Nanobody substitutions against a Desulfovibrionales STAS domain

The site on this STAS domain-containing protein from Desulfovibrionales posed a mixed chemical problem. Its helices placed nonpolar side chains beside acidic ones, while its loops exposed polar backbone. A binder had to cover the greasy surfaces and also provide hydrogen-bond partners for the polar groups it shielded from water.

Target sequence: MFSCTVQGPPEHPVIKLSGNLTLDHSRDIHAELLARLPQASAITLDLADSEKSDLSFVQILCSLLKDEDKRISFVNLPTHLLENAASLGADGLIKEITSRTEENV

Starting nanobody (VHH) sequence: QLQLVESGGGLVQAGGSMRLSCAASGSLEFYIVGWHRQAPGKQRELVAAIFLGRTKYDDSVKGRFTISRDNTKNTVYLQMNSLKVEDTAVYYCARREGNKPHDTYWGQGTQVTVSS

Backbone model:
Amino acid sequence: MFSCTVQGPPEHPVIKLSGNLTLDHSRDIHAELLARLPQASAITLDLADSEKSDLSFVQILCSLLKDEDKRISFVNLPTHLLENAASLGADGLIKEITSRTEENV
Amino acid sequence: QLQLVESGGGLVQAGGSMRLSCAASGSLEFYIVGWHRQAPGKQRELVAAIFLGRTKYDDSVKGRFTISRDNTKNTVYLQMNSLKVEDTAVYYCARREGNKPHDTYWGQGTQVTVSS
């Protein structure tokens, strides 16, 4: 199961990605992000209700973070994402996500 | 399933130092890991936490306590210096996911007693 909810103004949306962020849903995940990118100058990804992810989601994030024109931030950073990025040897992605996270310790 | 085992507590004189250890049966690297304490008759309170290299301390311990971890040993530490009688408490190790603040695993606790 995958769902997407969006809050805030279209210029600075908070996009909540819930459930399974996996290959079965990768097309839908990508479509939800693409629908909001043209209007946004900054995007916050909220992963509080994400249950799991796989390498397809890591690849989506790699592609998203290449966009130099948009500020991308994260809240509620899940362990599954960090573990998947580490298993790929994507240490650069882990550092990038970490630097963009507004997580309270 | 996950087990957290604290060690290193005991009796120490005020002004002294002590190092607590918490050994985990699984990884700590991508989790929020911390130390909490509970003095008699008081609520458990956060002392220090670490997540991906970022640390946070309660104001009462800043400059005196240091949290650190060794990911290769799945162990988190609390170095406590300049101990005060008010630091007397049971100290608990805790681990949680960044996106699941209510699903905390706790250790059994270790007693720290600071005598004047």
């Amino acid at each position: 199961m995958f769902s997407c909810t969006v809050q805030g103004p279209p210029e600075h949306p908070v996009i909540k990605l819930s459930g399974n962020l996996t290959l079965d849903h990768s097309r839908d995940i990508h479509a939800e992000l693409l629908a909001r990118l043209p209007q946004a100058s900054a995007i916050t990804l909220d992963l509080a209700d994400s249950e799991k992810s796989d390498l397809s989601f890591v690849q989506i994030l790699c592609s998203l973070l290449k966009d130099e024109d948009k500020r991308i931030s994260f809240v509620n950073l899940p362990t599954h994402l960090l573990e998947n990025a580490a298993s790929l040897g994507a240490d650069g992605l882990i550092k990038e996500i970490t630097s963009r996270t507004e997580e309270n310790v | 399933q996950l087990q957290l085992v604290e060690s290193g507590g005991g009796l120490v004189q005020a002004g002294g130092s002590m190092r607590l250890s918490c050994a985990a049966s699984g990884s700590l690297e991508f989790y929020i890991v911390g130390w909490h304490r509970q003095a008699p008759g008081k609520q458990r309170e956060l002392v220090a936490a670490i997540f991906l290299g970022r640390t946070k301390y309660d104001d009462s311990v800043k400059g005196r306590f240091t949290i650190s971890r060794d990911n290769t040993k799945n162990t988190v530490y609390l170095q406590m210096n300049s101990l005060k009688v008010e630091d007397t408490a049971v100290y608990y190790c805790a681990r949680r996911e960044g996106n699941k603040p209510h699903d905390t695993y706790w250790g059994q606790g270790t007693q720290v007693t600071v005598s004047s």

All structures and outcomes here were computed with a structural model, so they are plausible but untested predictions. Residues are numbered sequentially along each chain, not by an antibody scheme.

In the starting nanobody, CDR1 residues F30 and Y31 lay against the target helix carrying T79, L82 and E83. CDR2 reached target L82 and the stretch from T98 to V105, and N99 of CDR3 hydrogen-bonded to the backbone of target L47 and A48. Each design was made from the best one so far, the incumbent, and compared with it.

Design 1. With Y31S in CDR1, predicted affinity fell sharply. The tyrosine had rested against target T79, and the serine variant could not be placed reliably on the target. Serine keeps a hydroxyl but lacks the ring, which suggested that the broad aromatic surface mattered here. The starting design remained the incumbent.

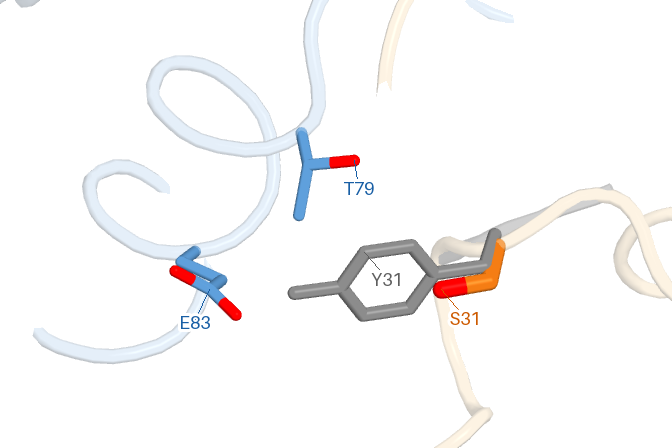
Y31S laid onto the earlier pose near target T79 and E83, with the old side chain gray, the new one orange and target residues blue. Dashes in these pictures mark polar contacts in a single prediction; only those that persist from model to model count as bonds in the text.

Design 2. F51A and R54H in CDR2, with R96T in CDR3, came out far behind in the prediction. Binder F51 had covered target L82, E103 and V105, binder R54 had hydrogen-bonded to the target T101 backbone, and binder R96 had grazed target N104. No dependable pose emerged. Lost nonpolar surface and shorter reach were both possible causes, but their effects could not be separated.

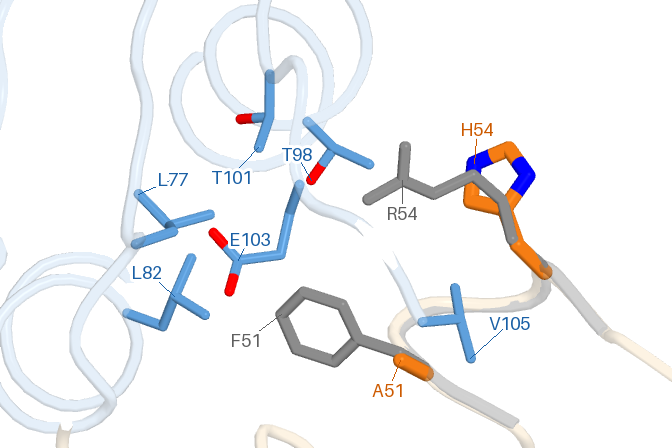
R54H and F51A laid onto the earlier pose, with target L82, T101, E103 and V105.

Design 3. I32L in CDR1 gave a lower predicted affinity. Isoleucine had packed against target V105, whereas the leucine variant had no clear binding position. The two side chains are isomers of similar hydrophobicity, so the position of the branch probably made the difference.

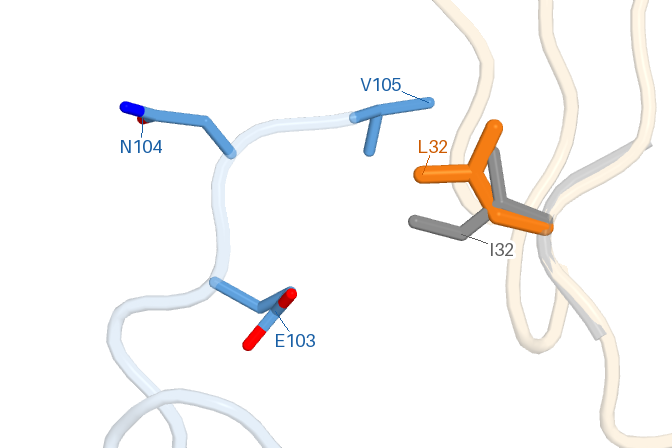
I32L overlaid on the earlier pose beside target E103, N104 and V105.

Design 4. The combination of Y31N, R54I and E97R, spanning all three CDRs, was expected to be a much weaker binder. Binder Y31 and E97 had both leaned on target T79, and isoleucine could not replace the arginine's hydrogen bond to the target T101 backbone. The modelled complex was too uncertain to show which change cost most.

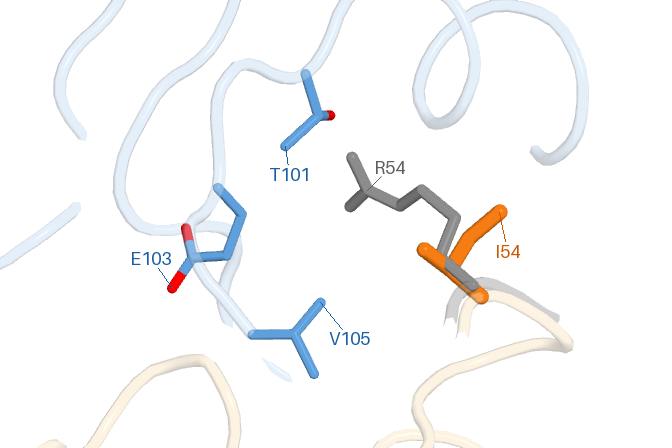
R54I overlaid on the earlier pose near target T101, E103 and V105.

Design 5. With Y31S and I32T in CDR1 and G98R in CDR3, the modelled interface deteriorated. The CDR1 substitutions altered side chains that had met target T79 and V105, while arginine added bulk where glycine had skimmed target N76, L77, T79 and E103. The setback was smaller than with Y31S alone, but without a trustworthy pose the contacts could not explain why.

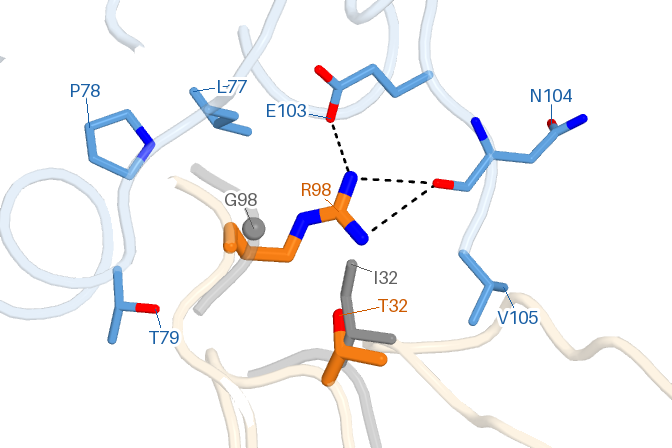
G98R and I32T with target L77, P78, T79 and E103 through V105.

Design 6. G98A in CDR3 came out ahead in the prediction. Like the glycine, alanine only brushed target N76, L77 and E103, and the faint contact with target T79 disappeared, so new packing did not explain the gain. Alanine restricts backbone freedom at little cost in volume and may have steadied the loop. This design became the incumbent.

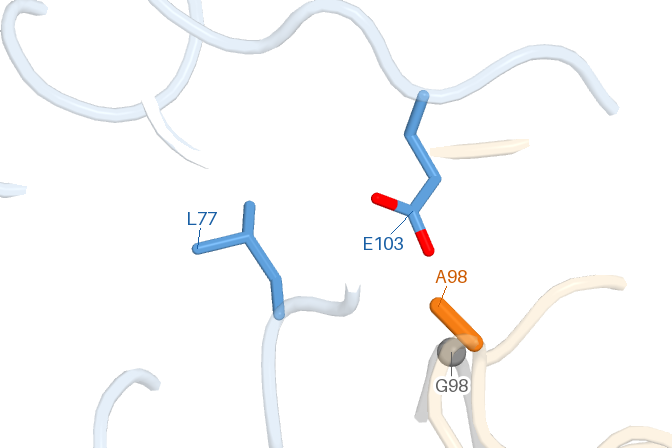
G98A beside target L77 and E103.

Design 7. Predicted affinity rose substantially with F51L and R54K in CDR2 and D103Y in CDR3. In the incumbent, binder F51 had packed against target L77, E103 and V105; leucine only grazed target N104 and V105. Lysine kept the arginine's hydrogen bond to the target T101 backbone but lost that to target T98. Binder position 103 made no lasting contact before or after.

Elsewhere, binder A98, N99 and K100 gained hydrogen bonds to target T79, S50 and A48, respectively. Binder L52 no longer packed against target T98, nor binder N99 against target A48, and binder E97 lost its hydrogen bond to target T79. A less bulky CDR2 may have let CDR3 seat better, though no single substitution could be credited. All three were carried forward with G98A.

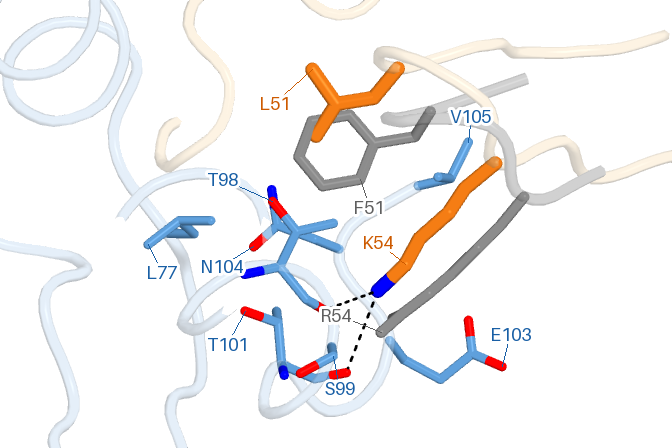
R54K and F51L with target L77, T98, T101, E103, N104 and V105.

Design 8. For F30M in CDR1, predicted affinity was lower. Methionine preserved the backbone hydrogen bond to target T79 and the packing against target L82 and E83, but lost the contact with target A86. The flat, rigid ring apparently covered this helix face better than a flexible chain did.

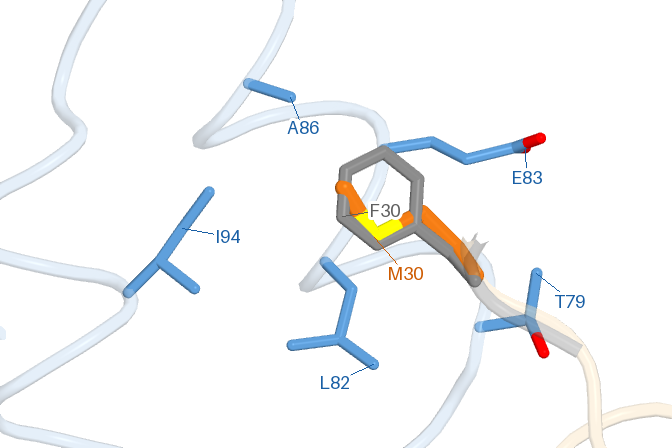
F30M with target T79, L82, E83 and A86.

Design 9. F30K, K54G and N99M, one in each CDR, made the modelled interface deteriorate severely. Lysine put a charge where the ring had covered target L82 and A86, and glycine removed the side chain that reached target T101. Methionine lacked the amide with which binder N99 had bonded to the backbone of target L47, A48 and S50. Any of these could have contributed to the lack of a settled pose.

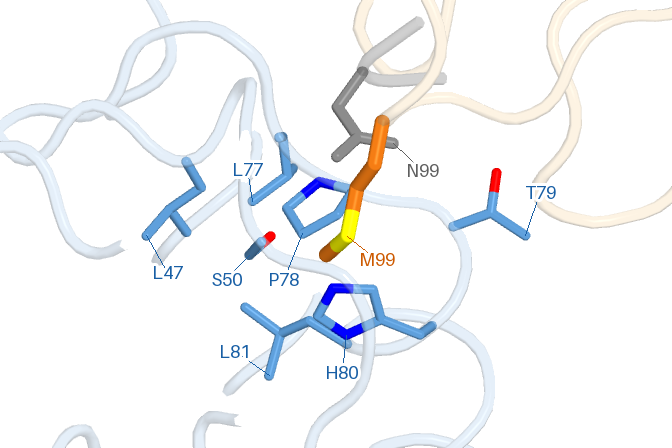
N99M laid onto the earlier pose among target L47, S50 and L77 through L81.

Design 10. K54Q and T55V in CDR2, together with N99S in CDR3, came out well behind in the prediction. Glutamine removed the charge from the donor to the target T101 backbone, while binder T55 had only skimmed target V105. Serine can hydrogen-bond but may have been too short to reach the target loop as asparagine had. The variant's placement was too doubtful to confirm this.

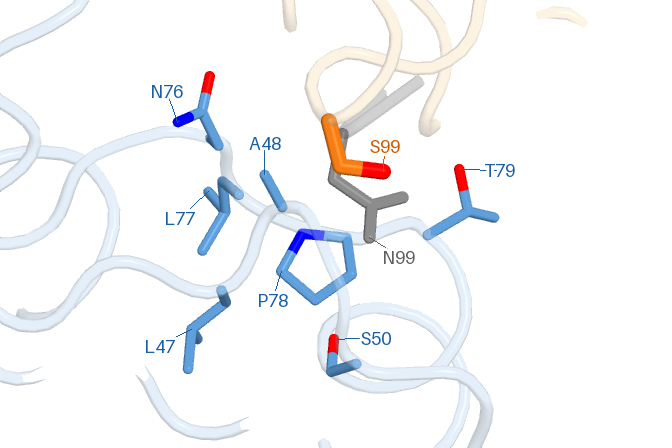
N99S with target L47, A48, S50, N76 and P78.

Design 11. Predicted affinity fell steeply with Y31T, L51S and N99K, again one per CDR. The binder lost its ring against target T79, its leucine near target V105 and its compact amide beside target L47, A48 and S50. Lysine can also donate hydrogen bonds, though with a very different reach. No convincing complex formed in the model, and the cause remained unassigned.

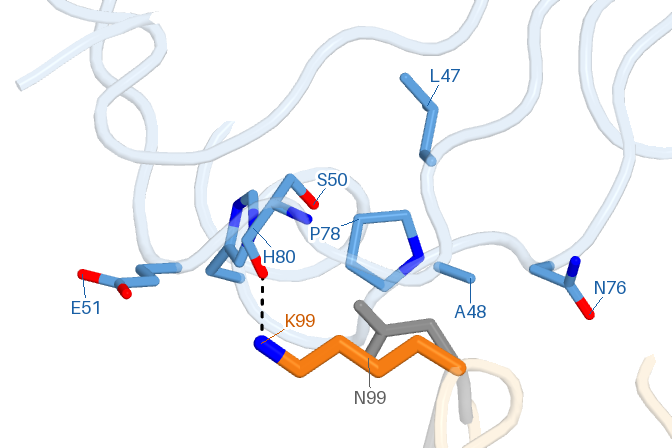
N99K with target L47, A48, S50, E51 and P78.

Design 12. I32L in CDR1, now made on the updated incumbent, was expected to give a far weaker binder. Isoleucine had lightly touched target N104 and V105, and leucine packed more fully against V105, so lost packing was not the explanation. Since leucine had fared worse in both backgrounds, the β-branched isoleucine may have supported the binder's own local shape.

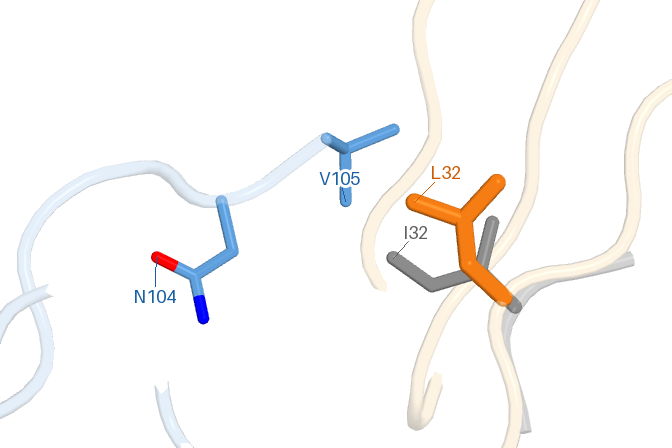
I32L beside target N104 and V105.

Design 13. With A49F in CDR2, predicted affinity fell. Alanine had scarcely reached target V105, whereas phenylalanine pressed against it. The added nonpolar contact brought no net benefit, perhaps because the ring crowded neighbouring binder residues.

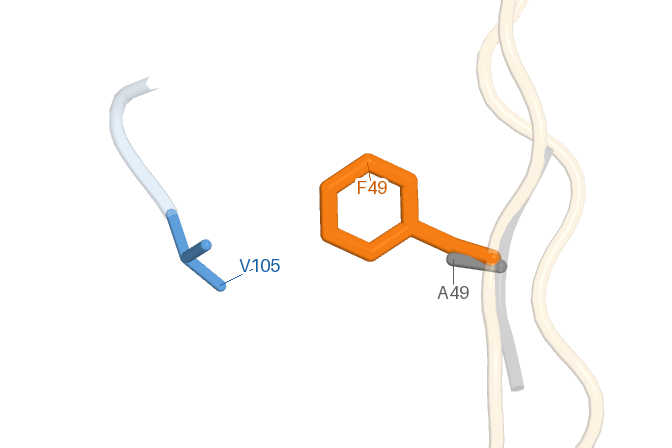
A49F beside target V105.

Design 14. R96G in CDR3 left predicted affinity much lower. The arginine had made only glancing contact with target N104 and V105, yet without it the binder had no well-defined pose. Such light contacts did not account for the loss. Glycine may have loosened CDR3, or the arginine's charge may have complemented the acidic site.

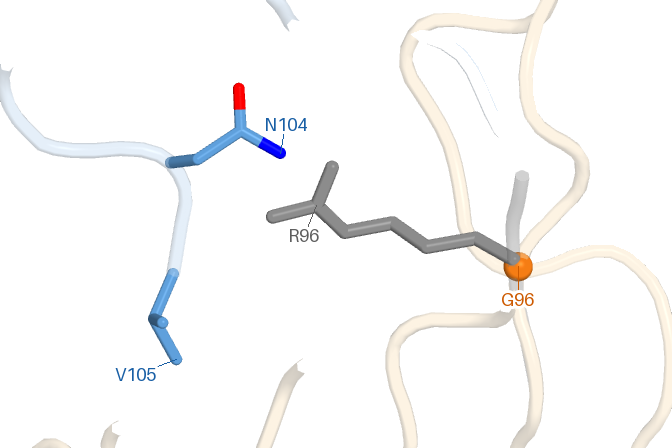
R96G overlaid on the earlier pose near target N104 and V105.

Design 15. The modelled interface deteriorated markedly with the CDR2 reversion L51F plus A98N and H102Y in CDR3. Phenylalanine met target L82, and binder position 102 still made no steady contact. Binder A98 had packed against target P78 and made backbone hydrogen bonds to target T79 and N104; asparagine instead lay against target L77 and bonded to its backbone. Binder K100 also lost its bond to target A48. CDR3 had probably shifted, though the substitution responsible was not isolated.

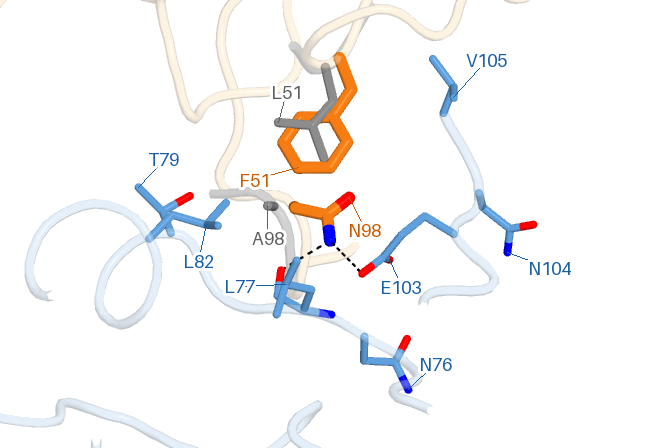
A98N and L51F with target L77, T79, L82, N104 and V105.

Design 16. I50Y in CDR2 left predicted affinity essentially unchanged. Both side chains made only marginal contact with target V105, consistent with a position that tolerated a ring but gained nothing from it. The incumbent was kept, with its isoleucine.

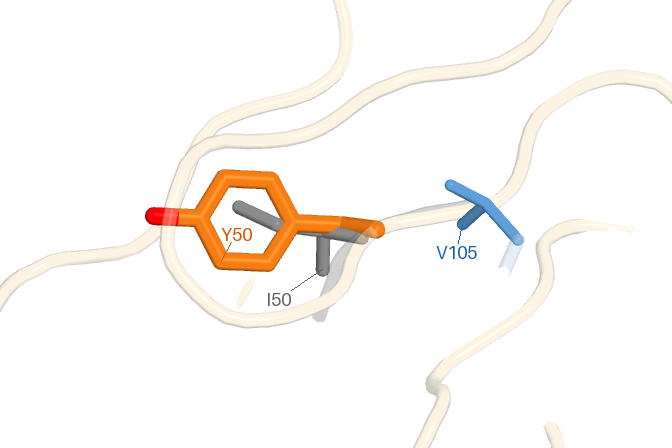
I50Y beside target V105.

Design 17. Y31A in CDR1, with I50V and L51N in CDR2, finished far behind in the prediction. Alanine retained little of the tyrosine's contact with target T79, and valine stayed at the fringe of target V105. Asparagine bonded to the target N104 backbone and packed against target V105. Binder K54 also gained contact with that valine, and binder R95 formed a salt bridge with target E83. Losing the ring plausibly outweighed these gains, given design 1, although the CDR2 changes could have contributed.

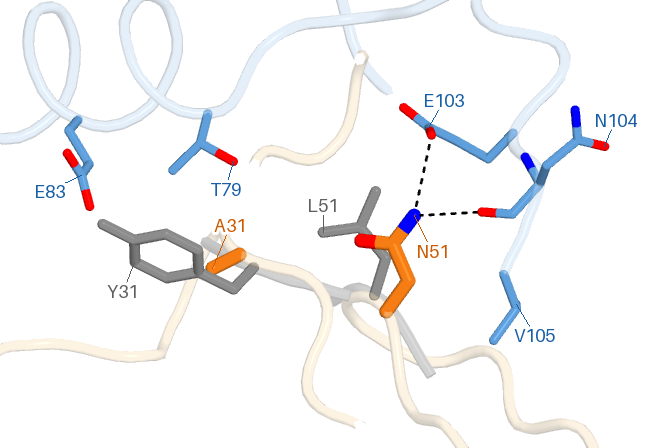
L51N and Y31A with target T79, E83, N104 and V105.

Design 18. The CDR2 variant L51Q was expected to be a weaker binder. Glutamine lay against target V105, which leucine had only brushed. Holding a polar amide beside a nonpolar side chain may have cost more in lost hydration than the closer contact returned.

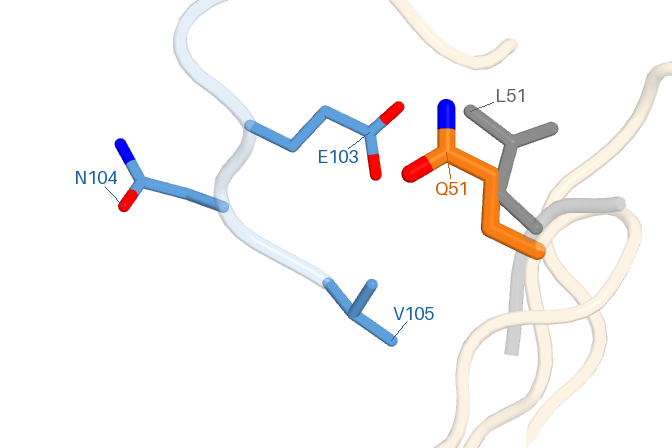
L51Q with target E103, N104 and V105.

Design 19. With Y31D, K54H and A98T across the three CDRs, predicted affinity was far lower. Aspartate replaced the ring on target T79 with a negative charge near target E83. Histidine shortened the reach toward target T101, and threonine added a branch where alanine had fitted against target P78. Each was a plausible liability, but the pose was too uncertain to distinguish them.

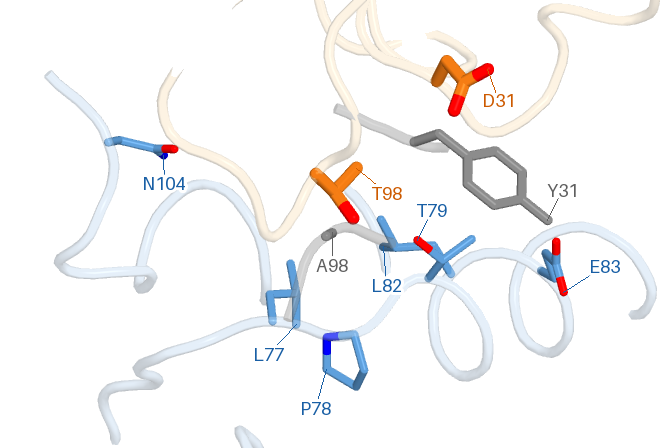
A98T and Y31D with target P78, T79, E83 and N104.

The best design overall was design 7, carrying F51L, R54K, G98A and D103Y. Its predicted affinity was much higher than that of the starting nanobody, and its interface was modelled with moderate confidence.

Final sequence: QLQLVESGGGLVQAGGSMRLSCAASGSLEFYIVGWHRQAPGKQRELVAAILLGKTKYDDSVKGRFTISRDNTKNTVYLQMNSLKVEDTAVYYCARREANKPHYTYWGQGTQVTVSS

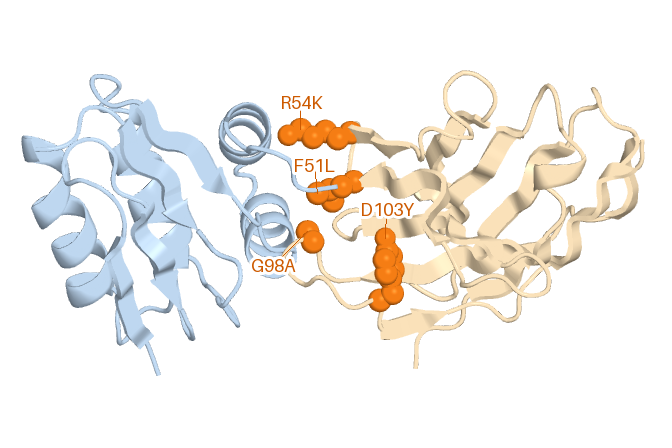
The whole final complex, with the target pale blue, the binder pale orange and the side chains that differ from the start as orange spheres.

Against this target, the predictions favored aromatic cover for the helix and hydrogen-bond partners for the exposed loops. In CDR1, that meant F30 across target L82, E83 and A86, and Y31 against target T79, which binder E97 also met. In CDR3, they favored a small alanine at 98 against target P78 and the N99 amide against the backbone of target L47, A48 and S50. Binder K100 added a hydrogen bond to target A48 and a salt bridge with target E51. In CDR2, the favored design had leucine at 51, a long cationic donor at 54 for the target T101 backbone, and K56 against target V105. The preferences at binder positions 54 and 99 were less certain because they rested on combined substitutions, and binder K56 and K100 were never varied.

The predictions disfavored removing either CDR1 ring, placing glycine at binder position 96 or 98, and exchanging binder I32 for leucine. Designs with residues larger than alanine at binder position 98 also fell behind, though all carried other changes. Closer packing against target V105 from binder position 32, 49 or 51 went unrewarded, so the predictions favored preserving the fit of CDR1 and CDR3 over adding contact there.